Student: How does a nanobody grip a site where exposed strands mix greasy and polar side chains beside a loop rich in proline and alanine? My target is a CsgH-like domain-containing protein from an unclassified Methylobacterium.

Target sequence: MPTIDLPAAGPATCIVVESRSLDGARIAVRITTSEALSGRYSLQVRKSDAAGSAVMEQAGGFATGAGETRGFGQVLVSVAPAGELVLDARIAFNGTTVRCGHQRTDSL

Starting nanobody: EVQLVESGGGVVQPGGSLRLSCVASRISSLSVIMAWYRQTPGNQRDWLATIIGERHTLYADSVKGRFTVSRDNAKNTVYLQMNSLRPEDTALYYCRDQYNDYWGQGTLVTVSS

Predicted complex (target, then binder):
Amino acid sequence: MPTIDLPAAGPATCIVVESRSLDGARIAVRITTSEALSGRYSLQVRKSDAAGSAVMEQAGGFATGAGETRGFGQVLVSVAPAGELVLDARIAFNGTTVRCGHQRTDSL
Amino acid sequence: EVQLVESGGGVVQPGGSLRLSCVASRISSLSVIMAWYRQTPGNQRDWLATIIGERHTLYADSVKGRFTVSRDNAKNTVYLQMNSLRPEDTALYYCRDQYNDYWGQGTLVTVSS
Repeated sequence: MPTIDLPAAGPATCIVVESRSLDGARIAVRITTSEALSGRYSLQVRKSDAAGSAVMEQAGGFATGAGETRGFGQVLVSVAPAGELVLDARIAFNGTTVRCGHQRTDSL
Repeated sequence: EVQLVESGGGVVQPGGSLRLSCVASRISSLSVIMAWYRQTPGNQRDWLATIIGERHTLYADSVKGRFTVSRDNAKNTVYLQMNSLRPEDTALYYCRDQYNDYWGQGTLVTVSS
């Protein structure tokens, strides 16, 4: 089980999911809350591979119900299987900002 | 396919405690996002608790302070420690892999005097 660096407990948490395949990567944010909440998310994806480097950014609103896990944002990245991605995802609500954890899966 | 099997349910008096277990099989490791739900007849499943990674936890207000979710990755097991049980906690309790969206079959908890 990969270790996830998450902030102290609160009403909301999130994880950025990196799904790798031979065609590249799909990056999305999954948000889970203990109560109905709305706020904003941000997602930055920095790519480095033999083809070069790039930064992709996405941001938007989110809304969830209590105990609900929902996906927000989607970045599709053309990256070699060995290429590196640096992910920074965050959510902001009620004056609080939480940095998302990171989960990678390989689909082959 | 992953298979989730809950256990530890039973009959307990009000004020009592139970620990539920959820064992995940047919996988090498537990999902990063695991949750507990409960359901009474004729109602939707109610979310109770989620554990993300090793220590990040979220709870529904109705169980906060009474229930504790934890995990043991070496045993591919998630636990729900239930304390100060009340008759309204009587329900079928489900484990859920919230990352992959799989459900267990449920374990029954009955709280009665």

Tutor: It has to cover nonpolar surface while finding partners for the polar groups it takes out of water. All structures and binding outcomes here come from computation, not measurement. Numbering runs sequentially along each chain, without an antibody scheme.

Student: The first round is H56Y, in CDR2. What does the histidine touch?

Tutor: That is unknown, since the starting nanobody has no reliable placement. With tyrosine, predicted binding is improved, and this becomes the working design. The ring lies against target Leu6, Ala9, Ala12 and Thr13, with hydrogen bonds to the backbone of Gly10 and Ala12. A ring tipped with a hydroxyl seems to suit a loop offering both carbon surface and exposed backbone.

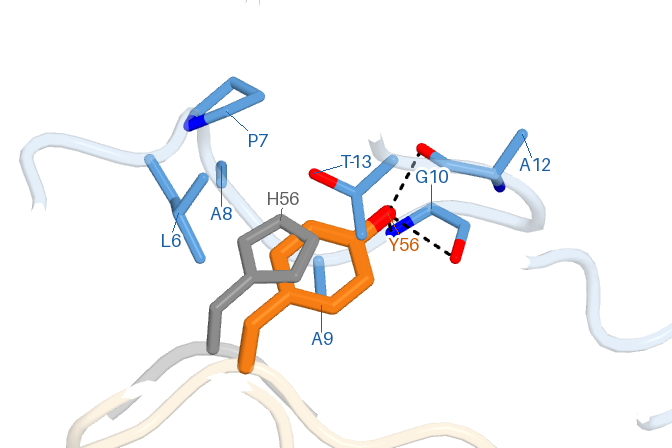
H56Y, with the old side chain gray, the new one orange, and target residues including Leu6, Gly10 and Ala12 blue. Here and below, any dashes link polar atoms that lie close in one sampled model; only those that persist from model to model count as bonds in the text.

Student: What about Y99R, in CDR3?

Tutor: Binder Tyr99 rests on target Val17 and Arg30, with a backbone hydrogen bond to the latter. Predicted binding is sharply reduced, and no dependable pose remains. Arginine probably fits Val17 poorly and repels Arg30.

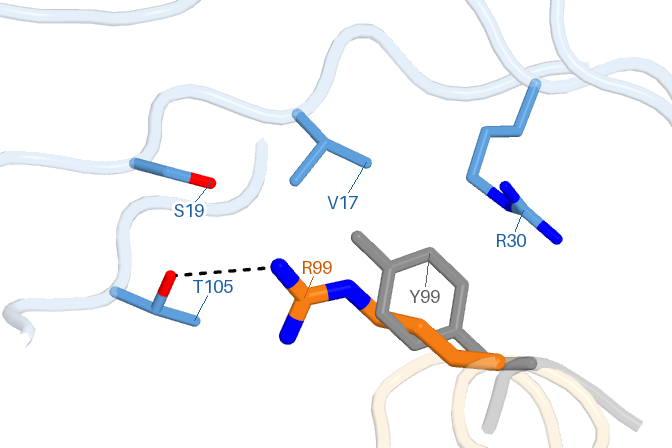
Y99R beside target Val17, Arg30 and Thr105.

Student: And Q98D, next door?

Tutor: Binder Gln98 hydrogen-bonds to the target's Gly67 backbone and leans on Thr69. The mutation reduces predicted binding and leaves the placement uncertain. Aspartate is shorter and cannot donate a hydrogen bond, which may be why.

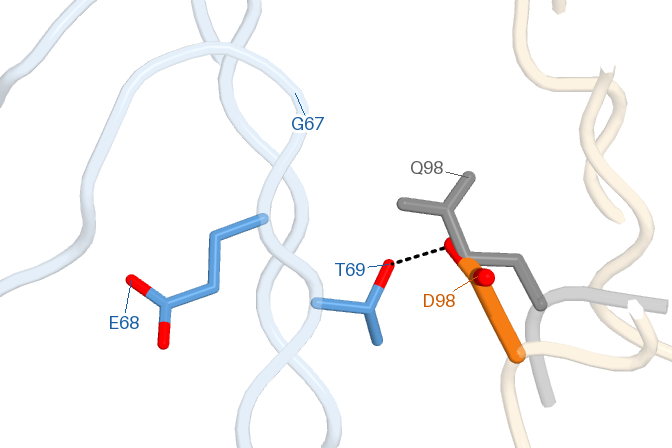
Q98D beside target Gly67, Glu68 and Thr69.

Student: Suppose both change, with Q98S and Y99E?

Tutor: The original pair touches target Gly67, Thr69, Val17 and Arg30. Predicted binding is greatly reduced, with no trustworthy pose. Any attraction between glutamate and Arg30 apparently fails to compensate, though the two mutations cannot be judged separately.

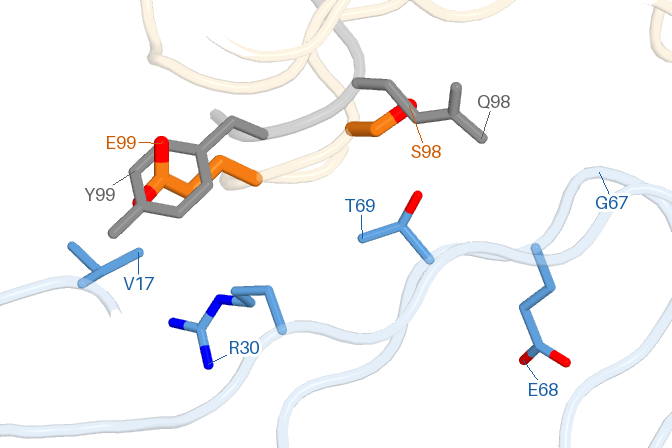
Q98S and Y99E with target Val17, Arg30, Gly67 and Thr69.

Student: What do E54R and R55S do in CDR2?

Tutor: Neither old residue has a lasting contact. Predicted binding is greatly improved, and both mutations join the working design. Binder Arg54 lies on target Thr3, pairs backbone to backbone with Ile4 and forms a salt bridge with Asp5. Binder Ser55 stays free, while Gln98 gains a hydrogen bond to target Thr69. Reversing the charge near Asp5 is a plausible cause, but neither mutation is tested alone.

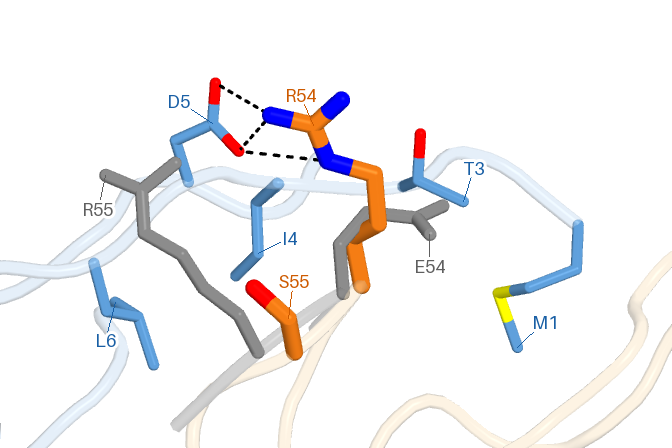
E54R and R55S with target Thr3, Ile4 and Asp5.

Student: How about I52L with G53N?

Tutor: Binder Ile52 contacts target Leu6 and Thr32, and binder Gly53 grazes target Ile4. Together the mutations reduce predicted binding. The leucine meets target Thr13 and Ile15 instead, and the asparagine touches Ile15 and hydrogen-bonds to Gln103. Binder Thr50 picks up target Thr32, and binder Leu58 trades target Ser34 for Thr13. The rearranged packing presumably fits less well.

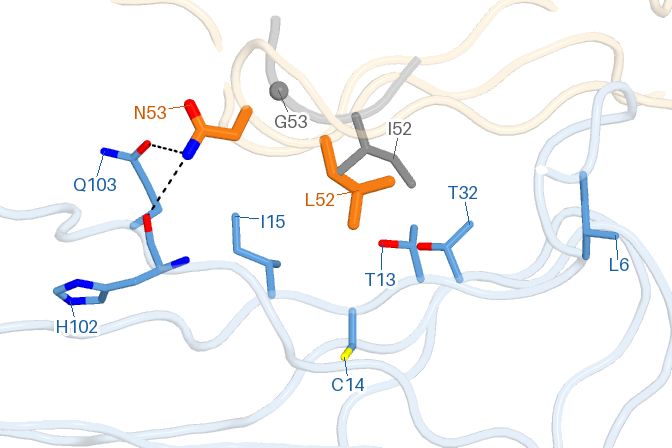
I52L and G53N among target Thr13, Ile15, Thr32 and Gln103.

Student: What happens with L30F, in CDR1?

Tutor: Binder Leu30 only brushes target Met1. Predicted binding is reduced. The pose moves and binder Thr50 settles against target Thr32, but the phenylalanine finds no steady partner, so its bulk appears to buy nothing.

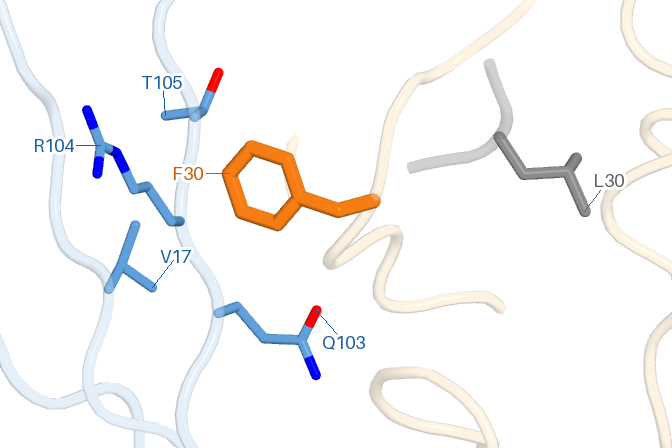
L30F, with the old binder overlaid on the new pose, near target Val17, Gln103 and Thr105.

Student: And I52N together with R54K?

Tutor: The isoleucine sits on target Leu6 and Thr32, and the arginine engages Thr3, Ile4 and Asp5. This round reduces predicted binding. In a shifted pose, the asparagine meets target Ile15, while the lysine merely skims Gln103, Ser107 and Leu108. Keeping a positive charge is not enough to preserve the salt bridge in this pairing.

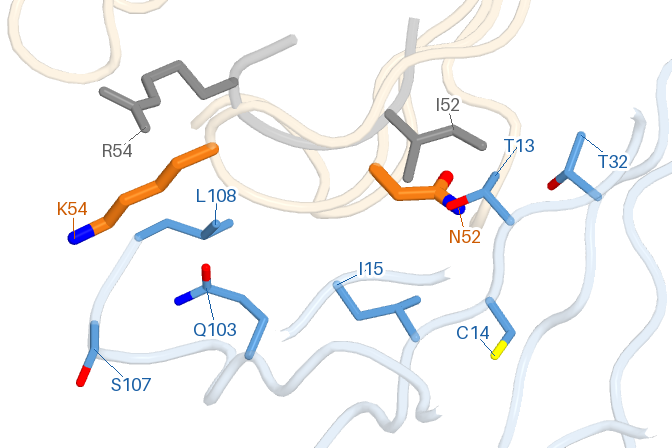
I52N and R54K with target Ile15, Gln103, Ser107 and Leu108.

Student: What of L30H and Y59N?

Tutor: The old residues lightly touch target Met1 and Ser34, respectively. Predicted binding comes out reduced. The histidine has no stable contact, the asparagine still grazes Ser34, and binder Ile52 gains target Thr13. These small differences do not explain the result.

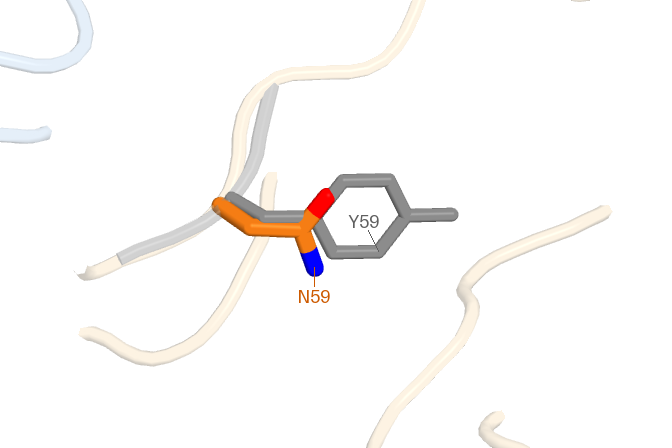
Y59N, with no target residue close enough to draw.

Student: How does S29V fare?

Tutor: Binder Ser29 rests against target Met1 and hydrogen-bonds to its backbone. Valine leaves predicted binding much reduced. The nanobody shifts, and the new residue holds nothing steadily. The serine hydroxyl may help pin the target's N-terminus.

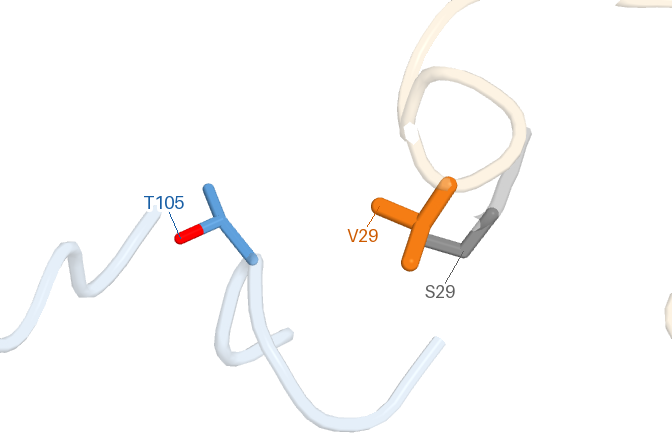
S29V, with the old binder overlaid on the new pose, near target Thr105.

Student: What about V32I plus T50P?

Tutor: Binder Val32 nestles among target Ile4, Ile15 and Gln103, while binder Thr50 just reaches target Thr32. Predicted binding is strongly reduced, and the complex has no reliable arrangement. Isoleucine could crowd a snug spot, or proline could distort the binder's backbone.

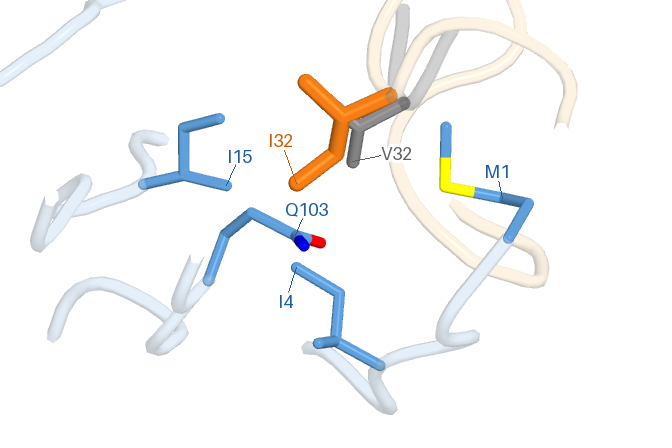
V32I, overlaid on the earlier pose, with target Ile4, Ile15 and Gln103.

Student: And Y99K?

Tutor: The tyrosine still lies on target Val17 and Arg30. With lysine, predicted binding is heavily reduced and no convincing pose emerges. As with arginine, the likely trouble is losing a ring while placing positive charge near Arg30.

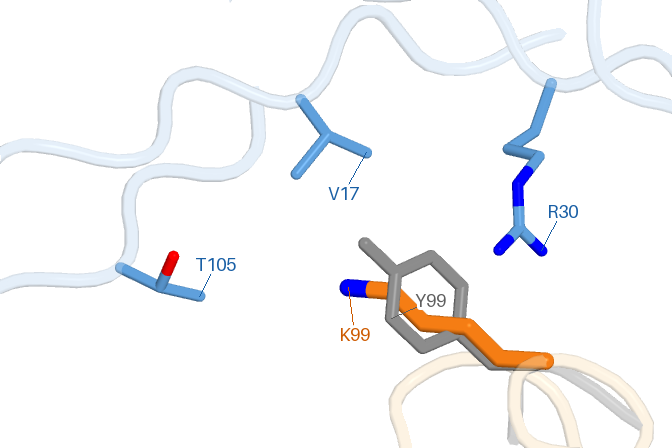
Y99K, overlaid on the earlier pose, with target Val17, Arg30 and Thr105.

Student: What does S29R do?

Tutor: It replaces the serine bonded to target Met1, and predicted binding is reduced. Arginine makes only glancing contact with Met1, and binder Gln98 loses its hydrogen bond to target Thr69. Both replacements of the serine forfeit the Met1 bond, suggesting that it matters.

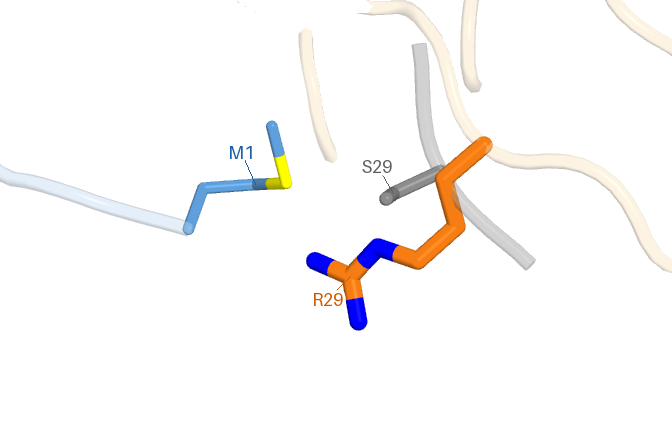
S29R beside target Met1.

Student: What happens with Y56W?

Tutor: Here binder Tyr56 contacts target Leu6, Pro7, Ala9 and Thr13, and bonds to the Gly10 and Ala12 backbone. Tryptophan greatly reduces predicted binding, leaving no credible placement. Its larger ring probably cannot reproduce the hydroxyl's geometry within this loop.

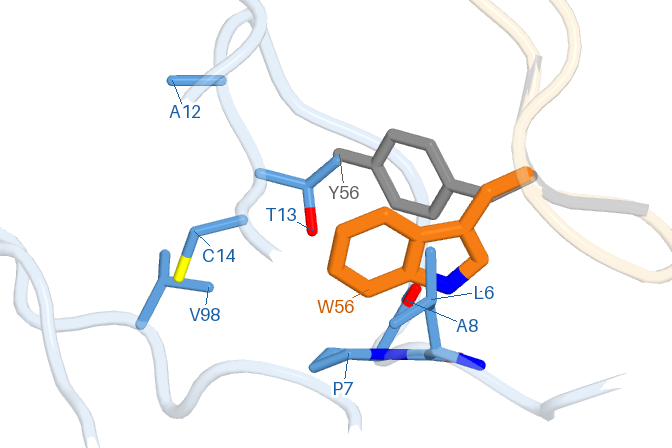
Y56W, overlaid on the earlier pose, with target Leu6, Pro7, Ala12 and Thr13.

Student: And Y99F?

Tutor: This removes the hydroxyl from the ring on target Val17 and Arg30. Predicted binding is improved by a large margin, so the working design takes Phe99. It keeps those contacts and the backbone hydrogen bond, and adds target Gln103 and Thr105. Without a hydroxyl needing water or a partner, the ring may settle more closely.

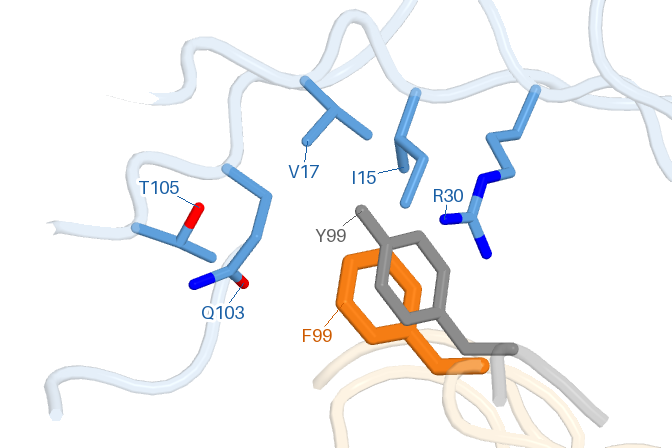
Y99F among target Val17, Arg30, Gln103 and Thr105.

Student: How about V32Y with G53Y?

Tutor: The valine touches target Ile4, Ile15 and Gln103, and the glycine grazes Ile4. Predicted binding is severely reduced, with no dependable pose. Two large rings likely overfill the space, although either might be responsible.

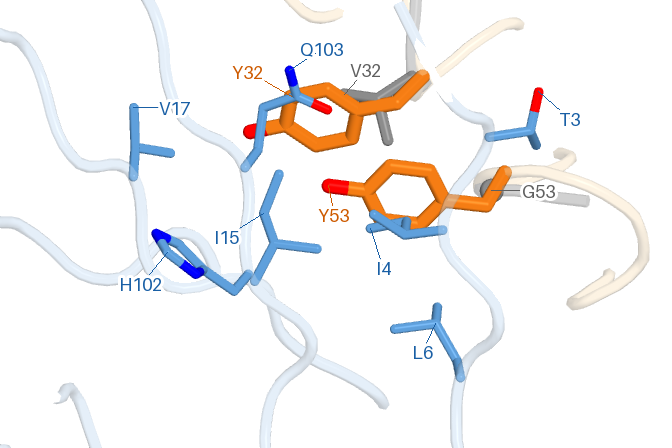
V32Y and G53Y, overlaid on the earlier pose, with target Ile4, Ile15 and Gln103.

Student: What about Q98H?

Tutor: Binder Gln98 now hydrogen-bonds to both the target's Gly67 backbone and Thr69. Histidine leaves predicted binding greatly reduced. It still touches Thr69 and makes a backbone hydrogen bond to target Arg30, but both original bonds vanish. A rigid ring seemingly cannot match glutamine's flexible reach.

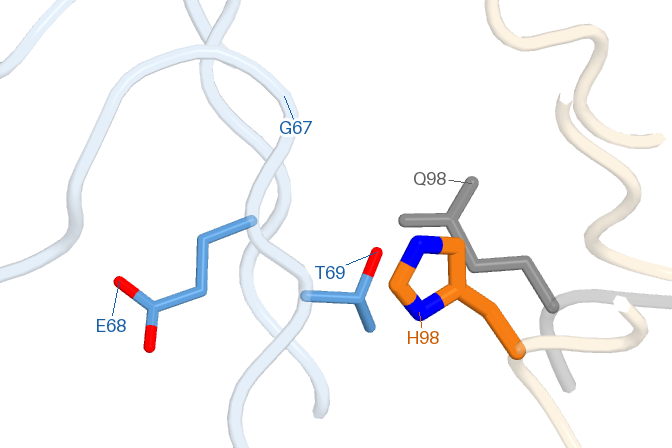
Q98H beside target Gly67, Glu68 and Thr69.

Student: And Y56G?

Tutor: The tyrosine lies against target Leu6, Ala9 and Thr13, bonding to Gly10 and Ala12. Without it, predicted binding is sharply reduced and the pose becomes unreliable. Histidine, tryptophan and glycine all fall short here, which suggests that tyrosine's particular shape and hydrogen bonding matter.

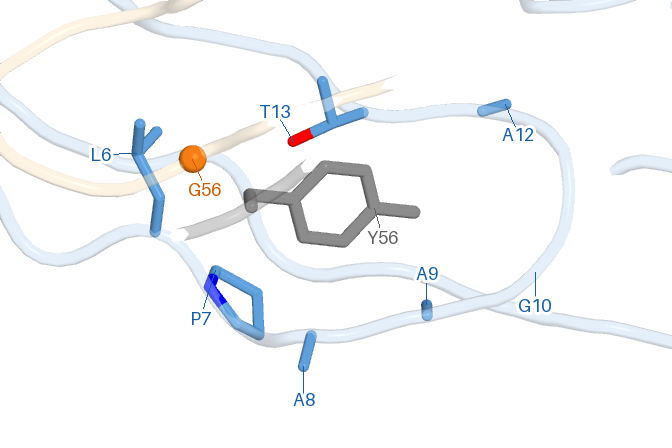
Y56G with target Leu6, Ala9, Gly10, Ala12 and Thr13.

Student: What do Q98D and F99I do together?

Tutor: The glutamine holds target Gly67 and Thr69, and the phenylalanine covers Val17, Arg30, Gln103 and Thr105. Predicted binding is much reduced, with no secure placement. Aspartate is already unfavorable alone in an earlier round, and isoleucine may lack the ring's breadth, but its share is unclear.

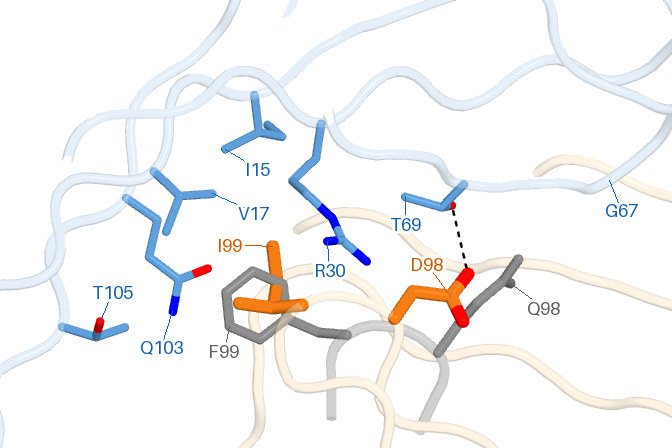
Q98D and F99I with target Val17, Arg30, Gly67 and Thr69.

Student: Which design comes out best overall?

Tutor: The one carrying H56Y, E54R, R55S and Y99F. Its predicted binding is greatly improved over the start, and its interface is modelled with confidence.

Final sequence: EVQLVESGGGVVQPGGSLRLSCVASRISSLSVIMAWYRQTPGNQRDWLATIIGRSYTLYADSVKGRFTVSRDNAKNTVYLQMNSLRPEDTALYYCRDQFNDYWGQGTLVTVSS

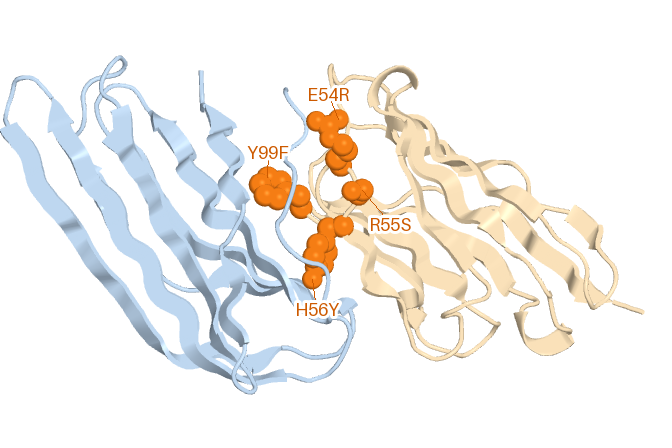
The whole final complex, with the target pale blue, the binder pale orange and the side chains that differ from the start as orange spheres.

Student: So what does this target want from a binder?

Tutor: The predictions favor two different rings on the binder: Tyr56, which hydrogen-bonds into the target's loop, and Phe99, which covers the surface around target Val17 and Arg30. They favor binder Arg54 facing target Asp5, though it arrives together with Ser55. They also favor the long neutral amide of binder Gln98 at target Gly67 and Thr69, and the small hydroxyl of binder Ser29 at target Met1.

Binder Val32, Ile33 and Ile52 supply aliphatic packing around target Ile15. Binder Trp47 and Leu58 flank target Ser34, and binder Asn73 hydrogen-bonds to target Thr3, although no round varies these three or Ile33.

On the binder, the predictions argue against charge at 99, replacing Tyr56, Gln98 or Ser29, and putting a ring at 30. Added bulk at 32 and 53, changes at 52 and proline at 50 also look unfavorable, on the weaker evidence of paired mutations.